# A minibinder on the strand edge of a probable chorismate pyruvate-lyase

The binder covers an exposed β-strand, a hydrophobic patch with two tryptophans, and an arginine-rich helical rim on its target, a probable chorismate pyruvate-lyase from Gammaproteobacteria. All structures and outcomes here are model predictions, not experimental results.

Target sequence: MSEPPRTPHRWLDPRRSGLQGAPPRLREWLCHSGSLSHRLERCPGPFRVRLLRQGLVRPSREEARFLALRNGQWAWVRESLLEVGGNPWVFARSVIPVRSRQGPLRRLPRLGHQPLGELLFGDGGSRQSLEVCRLRPGDPLLQGMPDPPPQPVWCRRSGFRRHGCRLLVLEAFLPGFGGAVR

Starting binder: MSNNFFDGEWAVDEKGKEKLADIEEKLLDKVEKIFDTIEDVDSPEYKEAFDKIEKFIEKVKEKFKKQ

Here is the predicted structure of the unmutated complex.
Amino acid sequence: MSEPPRTPHRWLDPRRSGLQGAPPRLREWLCHSGSLSHRLERCPGPFRVRLLRQGLVRPSREEARFLALRNGQWAWVRESLLEVGGNPWVFARSVIPVRSRQGPLRRLPRLGHQPLGELLFGDGGSRQSLEVCRLRPGDPLLQGMPDPPPQPVWCRRSGFRRHGCRLLVLEAFLPGFGGAVR
Amino acid sequence: MSNNFFDGEWAVDEKGKEKLADIEEKLLDKVEKIFDTIEDVDSPEYKEAFDKIEKFIEKVKEKFKKQ
């Protein structure tokens, strides 16, 4: 059963006007060019990836457009919490078209509770785009969370390319995020 | 449309986690083959292939939920 269309998210370039309204402590994190997981591992407290769910999904029209997917194509979606000190700091959603599973990504379901970042940057992978958006409470992008935040959160959307194939990673910074303290 | 997600915490031991991962990898391989062999996503053949995939997913979900 499909849901009615929703207003498209307003994705903006953080180097131009996209960070307007973002807390100063989040701006550097929203623009971080490297692996967010590697940076989180340096924060005080044990870092852990908690896999929430993964599965075969028809991406939204917005996601399909971003990925240049033909209508009707399916993707593997993985949703996780990135936790520091036992607290969820980041909700991550990756959308990986079935045909983008080159090399190590063919074993993506076995990744389990391990970070995705090394697979994305390895073997010729690179981030091609980075955009930011403020998500309202109840945003469908957050519906995979067991306890969605009741307040707006900042989110980034990364486009990756590996072996000519596109991938999408979305990372929402949750209210308990403490990385800016550093 | 039914939810095709597998819960990250369904398999309670390492043997169950391996079993689920094997199923998920085979599922992805089958879907990729559908894309390689059936060009028209509106064709009856495409719809039938994905109906079988979704029914299989539901059986897997039922099996792991009952544990």
């Amino acid at each position: 059963m499909s849901e009615p269309p929703r207003t498209p998210h307003r994705w903006l370039d953080p180097r131009r006007s996209g960070l307007q309204g973002a807390p100063p402590r989040l701006r550097e994190w929203l623009c971080h060019s490297g692996s967010l997981s590697h940076r989180l591992e340096r924060c005080p407290g044990p870092f852990r990836v908690r896999l929430l769910r993964q599965g075969l999904v028809r991406p939204s029209r917005e996601e399909a457009r971003f990925l240049a997917l033909r209508n009707g194509q399916w993707a593997w979606v993985r949703e996780s919490l990135l936790e520091v000190g036992g607290n969820p700091w980041v909700f991550a959603r990756s959308v990986i078209p079935v045909r983008s599973r080159q090399g190590p990504l063919r074993r993506l379901p076995r990744l389990g509770h391990q970070p995705l970042g090394e697979l994305l940057f390895g073997d010729g992978g690179s981030r091609q785009s980075l955009e930011v958006c403020r998500l309202r409470p109840g945003d469908p992008l957050l519906q995979g969370m067991p306890d969605p935040p009741p307040q707006p959160v900042w989110c980034r959307r990364s486009g990756f390319r590996r072996h000519g194939c596109r991938l999408l990673v979305l990372e929402a910074f949750l209210p308990g995020f403490g990385g800016a303290v550093r | 449309m039914s939810n095709n997600f597998f819960d990250g915490e369904w398999a309670v031991d390492e043997k169950g986690k391996e079993k689920l991962a094997d199923i998920e990898e085979k599922l992805l391989d089958k879907v990729e083959k559908i894309f390689d062999t059936i060009e028209d996503v509106d064709s009856p053949e495409y719809k039938e292939a994905f109906d079988k995939i979704e029914k299989f997913i539901e059986k897997v979900k039922e099996k792991f939920k009952k544990q």

The 67-residue binder pairs a short strand with target residues 52–56. Its first helix lays L28, V31 and F35 on the patch and offers acidic side chains to the arginines, while its second helix reaches target W74. Each variant mutates the incumbent, the best binder so far.

## The strand pairing and the helical face

F6->Y with D29->E: predicted binding deteriorates sharply versus the starting design. F6 originally lies against target W76, and D29 forms salt bridges with target R101 and R106. Both mutations are conservative, yet the variant cannot be placed reliably, so contacts offer no explanation.

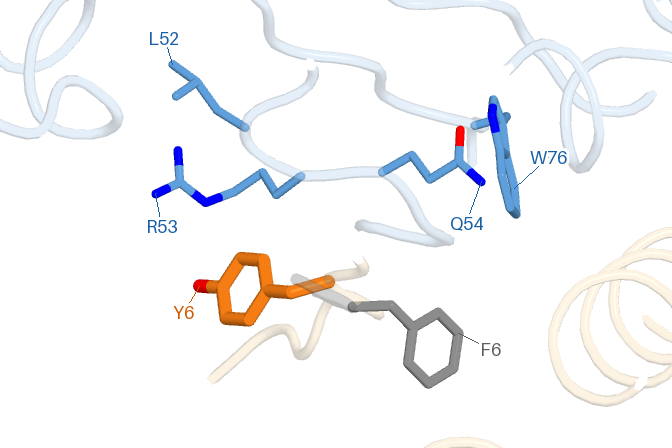
F6->Y near target Q54 and W76, with the old side chain gray, the new one orange and target residues blue. These views use one predicted model apiece and draw its polar contacts as dashes; the text goes by what most predictions agree on, which may be fewer bonds.

With L28->A, E32->Y and F35->L, the modelled association seems to deteriorate greatly. Alanine shortens a side chain touching target W76, R101 and P109, tyrosine removes a charge paired with target R101 and R106, and leucine replaces a ring beside target W74. No dependable complex emerges to distinguish these effects.

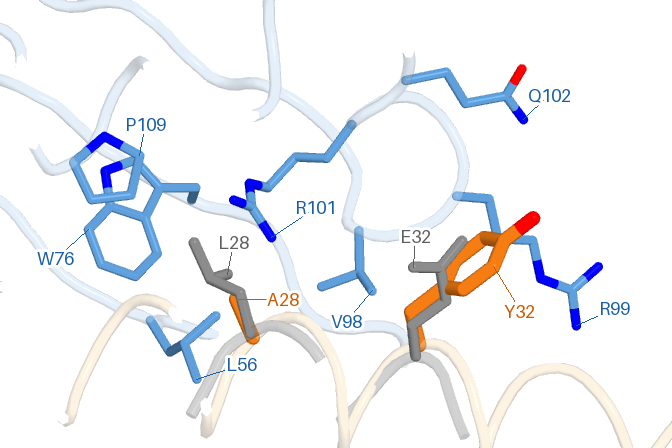
L28->A and E32->Y near target W76, V98, R101 and P109.

F6->W with E9->A and E54->D is likely a major setback. W6 touches target Q54 and G55 but lacks F6's backbone hydrogen bond to Q54 and its contact with W76. A9 gives up a salt bridge to target R50, while D54 gains contact with target W74. Binder N4 also loses its bond to target L56, suggesting disturbed strand pairing.

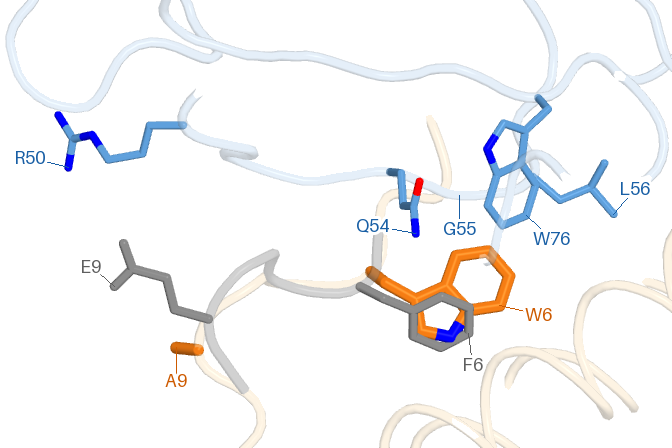
F6->W and E9->A near target R50, Q54, G55 and W76.

Combining F35->I, D36->Q and Y46->R probably impairs predicted binding severely. I35 loses the contacts with target Q73, W74, V98 and R99, Q36 loses the salt bridge to R99, and R46 only grazes target G72, whose backbone Y46 hydrogen-bonds. This end of the interface appears to loosen.

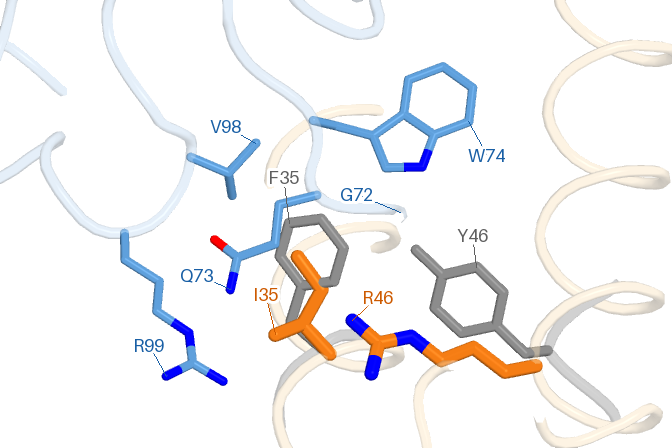
F35->I and Y46->R near target G72, W74, V98 and R99.

For E18->K, D22->E and F35->L, computed binding falls far below the incumbent's. Binder E18 and D22 both pair with target R110, which lysine might repel. However, F35 changes too, and the new arrangement is too uncertain to confirm a cause.

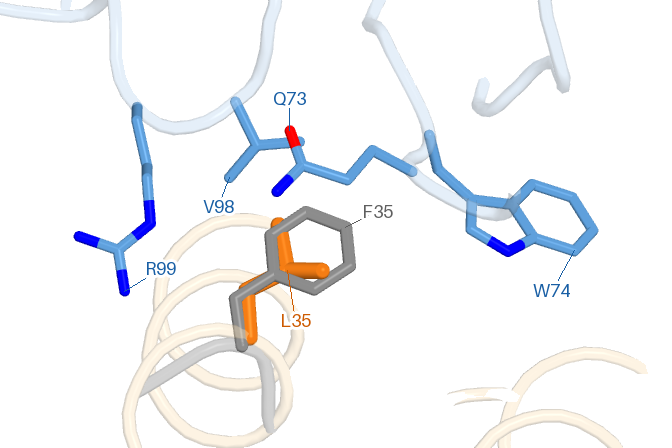
F35->L, laid onto the earlier design's pose, near target W74 and V98.

With E18->Y, L28->F and F50->M, the predicted association seems much weaker. The mutations remove a charge facing target R110, enlarge the leucine against target W76 and replace the ring on target W74. Crowding at binder position 28 is conceivable, but there is no reliable placement to show it.

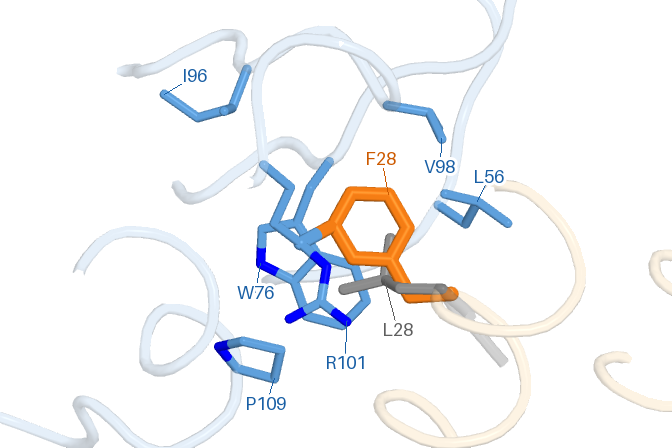
L28->F near target W76, V98, R101 and P109.

E24->A with F35->I and E54->R is likely a large step backward. Binder E24 hydrogen-bonds to target Q54 and touches W76 and P109, a role alanine could hardly fill. Position 35 also loses its ring, and position 54, at the fringe of target W74, reverses charge. The new contacts are unresolved, and the starting design remains the incumbent.

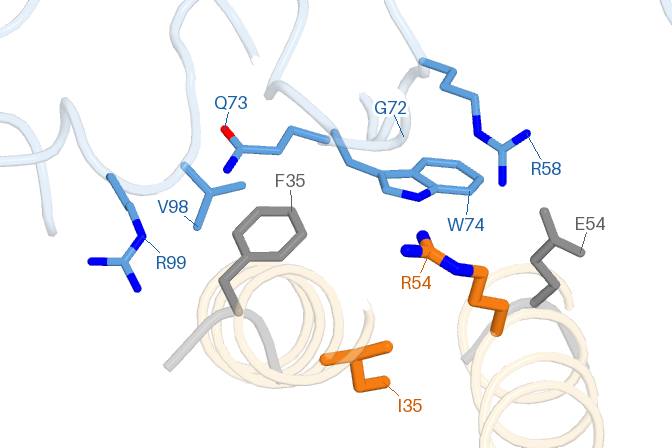
F35->I and E54->R, laid onto the earlier design's pose, near target R58, W74 and V98.

## The N-terminal strand and the hydrophobic patch

Together, N3->K, N4->M and G8->A probably improve predicted binding. K3 gains contact with target V57. M4 pairs backbone to backbone with target L56 and rests against L56 and W74. A8 keeps glycine's backbone bond to target L52 and adds contact with L51 and L52. Binder S2 now pairs with target R58, so a longer pairing with more nonpolar cover plausibly explains the gain. All three mutations are carried forward.

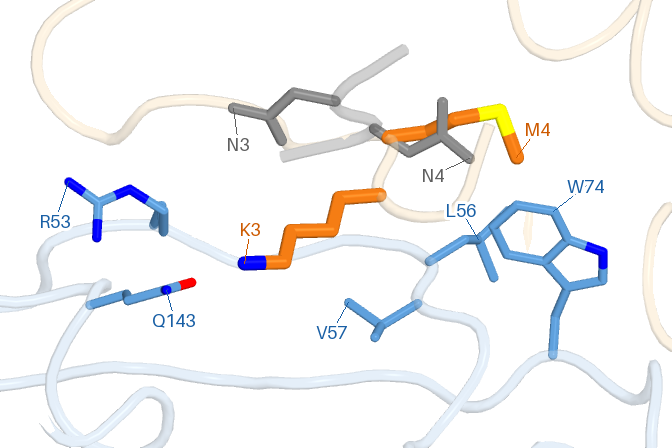
N4->M and N3->K near target L56, V57 and W74.

M4->I with F5->D and L28->R: expected binding deteriorates steeply versus the new incumbent. Binder M4 covers target L56, F5 lies on target V57 and V77, and L28 meets target W76 and P109. No trustworthy complex results, but placing charges at two largely nonpolar sites is a plausible cost.

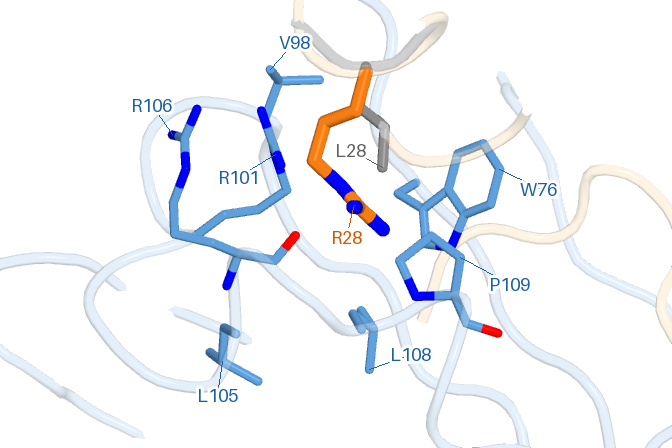
L28->R, laid onto the earlier design's pose, near target W76, R101 and P109.

With A8->M and V31->L, the computed association seems to weaken greatly. M8 loses alanine's contacts with target L51 and L52, including the backbone bond. L31 keeps target L56 but loses V98. Either site may have little room for a larger side chain.

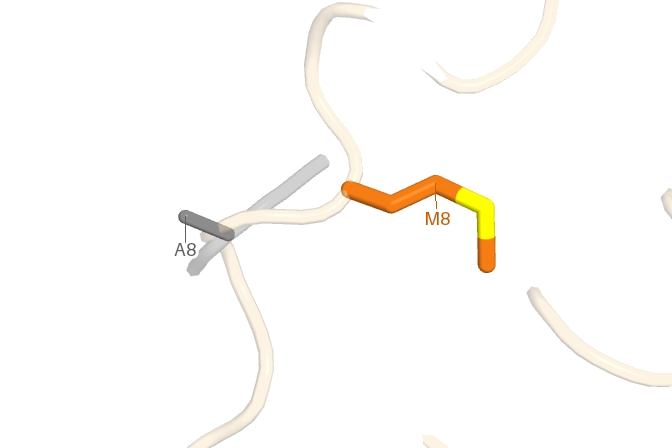
A8->M, with the old binder laid onto the new pose and no target residue close enough to draw.

F5->I with E25->R and V31->T is likely a severe setback. Isoleucine removes the ring over target V57 and V77, arginine replaces an acid paired with target R107 and R110, and threonine brings a hydroxyl to the site facing target L56. Repulsion or poorer packing could contribute, though the binder's position is uncertain.

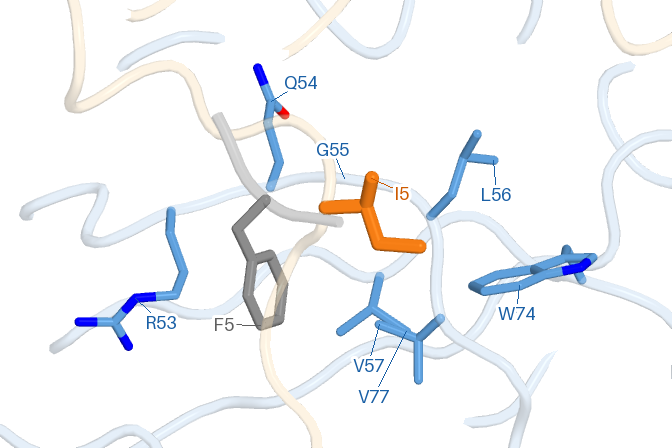
F5->I, laid onto the earlier design's pose, near target R53, V57 and V77.

F5->W with F50->H probably impairs modelled binding. W5 keeps the phenylalanine's partners and adds target G55, and H50 still meets target W74. Elsewhere, binder F35 loses target V98 and its backbone bond to R99, and binder E24 no longer packs against target Q54. These losses cannot be assigned to either mutation alone.

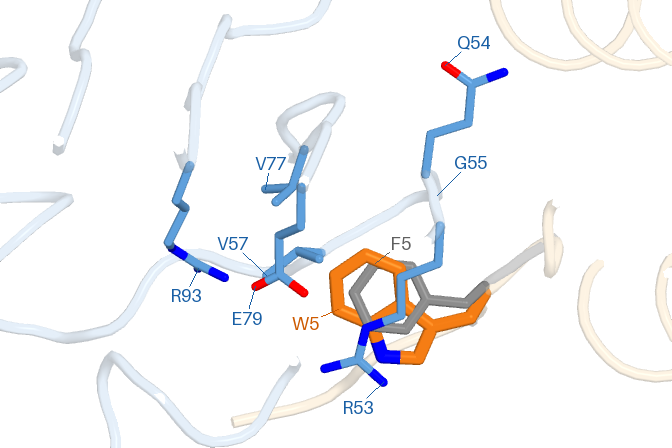
F5->W near target R53, G55, V57 and V77.

## The arginine rim and the flanking loops

For E25->I with V41->T, predicted binding improves over the incumbent. I25 gives up salt bridges to target R107 and R110 but lies against both and against P109, presumably using the arginines' nonpolar stems. T41 keeps valine's contact with target G72 and adds a hydrogen bond to the backbone of target N71. Both mutations are retained.

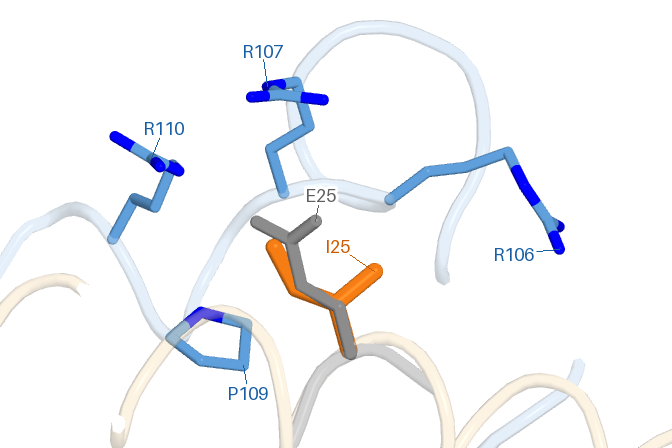
E25->I near target R107, P109 and R110.

With F35->D, K52->E and I53->V, the modelled association seems to deteriorate. D35 keeps the backbone bond to target R99 but trades W74 and V98 for Q73. Binder positions 52 and 53 make little or no target contact before or after. Binder F6 and E24 also lose target W76, suggesting a wider shift.

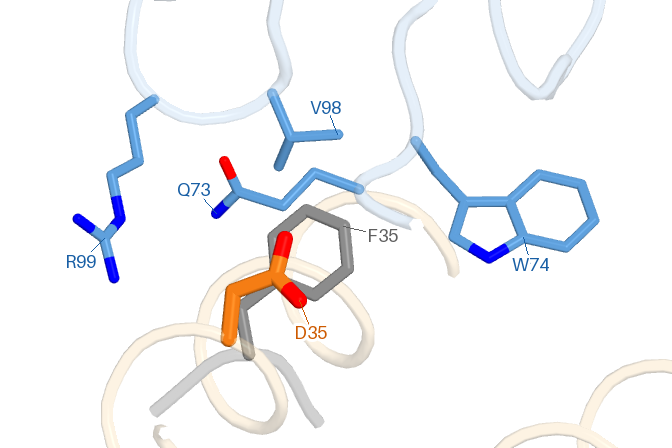
F35->D near target Q73, W74, V98 and R99.

L28->Y with D29->E and F35->Q is likely a substantial setback. Y28 keeps target W76 but exchanges R101 and P109 for L56 and V98. E29 loses both salt bridges and only brushes target R106. Q35 bonds to the backbone of target W74 but loses R99. The helix appears to slip from the arginine rim.

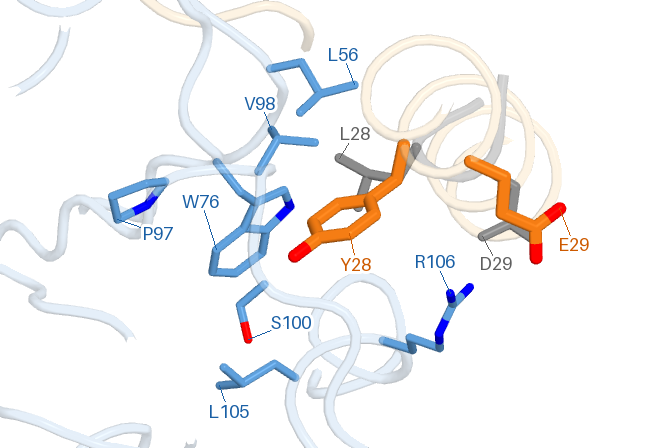
L28->Y and D29->E near target L56, W76, V98 and R106.

Combining S2->N, F5->W and F35->D probably improves computed binding. N2 keeps the backbone pairing with target R58 and adds packing there, while W5 extends the ring's reach to target G55 and E79. D35 leaves target W74 and V98 but now forms a salt bridge with target R70 and a hydrogen bond to Q73. All three are kept. Since W5 and D35 each also occur in a poorer variant, their value seems to depend on accompanying mutations, or the gain may come from N2.

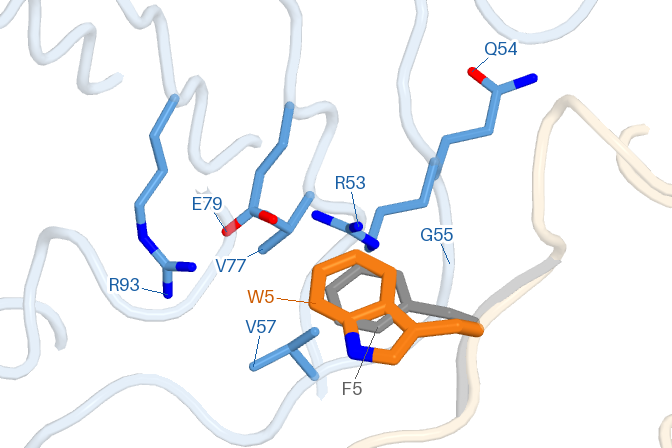
F5->W near target G55, V57, V77 and E79.

K33->E with F50->M: predicted binding deteriorates versus the incumbent. Binder position 33 has no persistent target contact in either form, and M50 touches target W74 as F50 does. The contacts do not explain the decline.

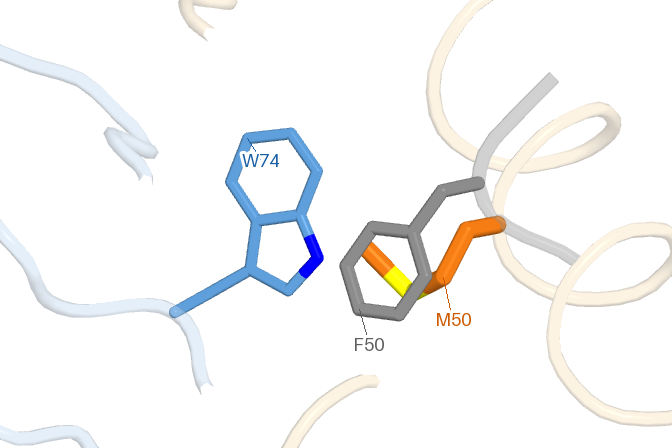
F50->M beside target W74.

## The interface as a whole

The best design carries S2->N, N3->K, N4->M, F5->W, G8->A, E25->I, F35->D and V41->T, and is predicted to bind far better than the start.

Final binder: MNKMWFDAEWAVDEKGKEKLADIEIKLLDKVEKIDDTIEDTDSPEYKEAFDKIEKFIEKVKEKFKKQ

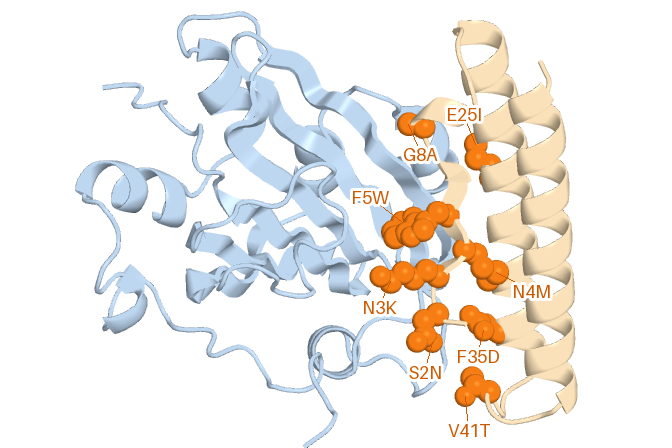
The final complex, with the target pale blue, the binder pale orange and side chains that differ from the start as orange spheres.

Because mutations always come in groups, preferences at single positions are inferences. The predictions favor backbone pairing from binder positions 2, 4, 6 and 8 to target R58, L56, Q54 and L52, supported by methionine at 4, an aromatic ring at 5, phenylalanine at 6 and a small alanine at 8.

Along the binder's first helix, they favor aliphatic I25, L28 and V31 against target P109, W76 and L56, with binder E24 bonding to target Q54. Binder acids at 22, 29, 32 and 36 meet target R110, R106, R101 and R99. Binder position 35 can either pack as phenylalanine or, as aspartate, pair with target R70. Threonine at 41 supplies a hydrogen bond to target N71, and binder rings at 46 and 50 cover target W74.

The predictions disfavor variants that enlarge binder positions 6 or 8, replace L28, V31 or F50, lengthen D29, or turn positive charge toward the target's arginines.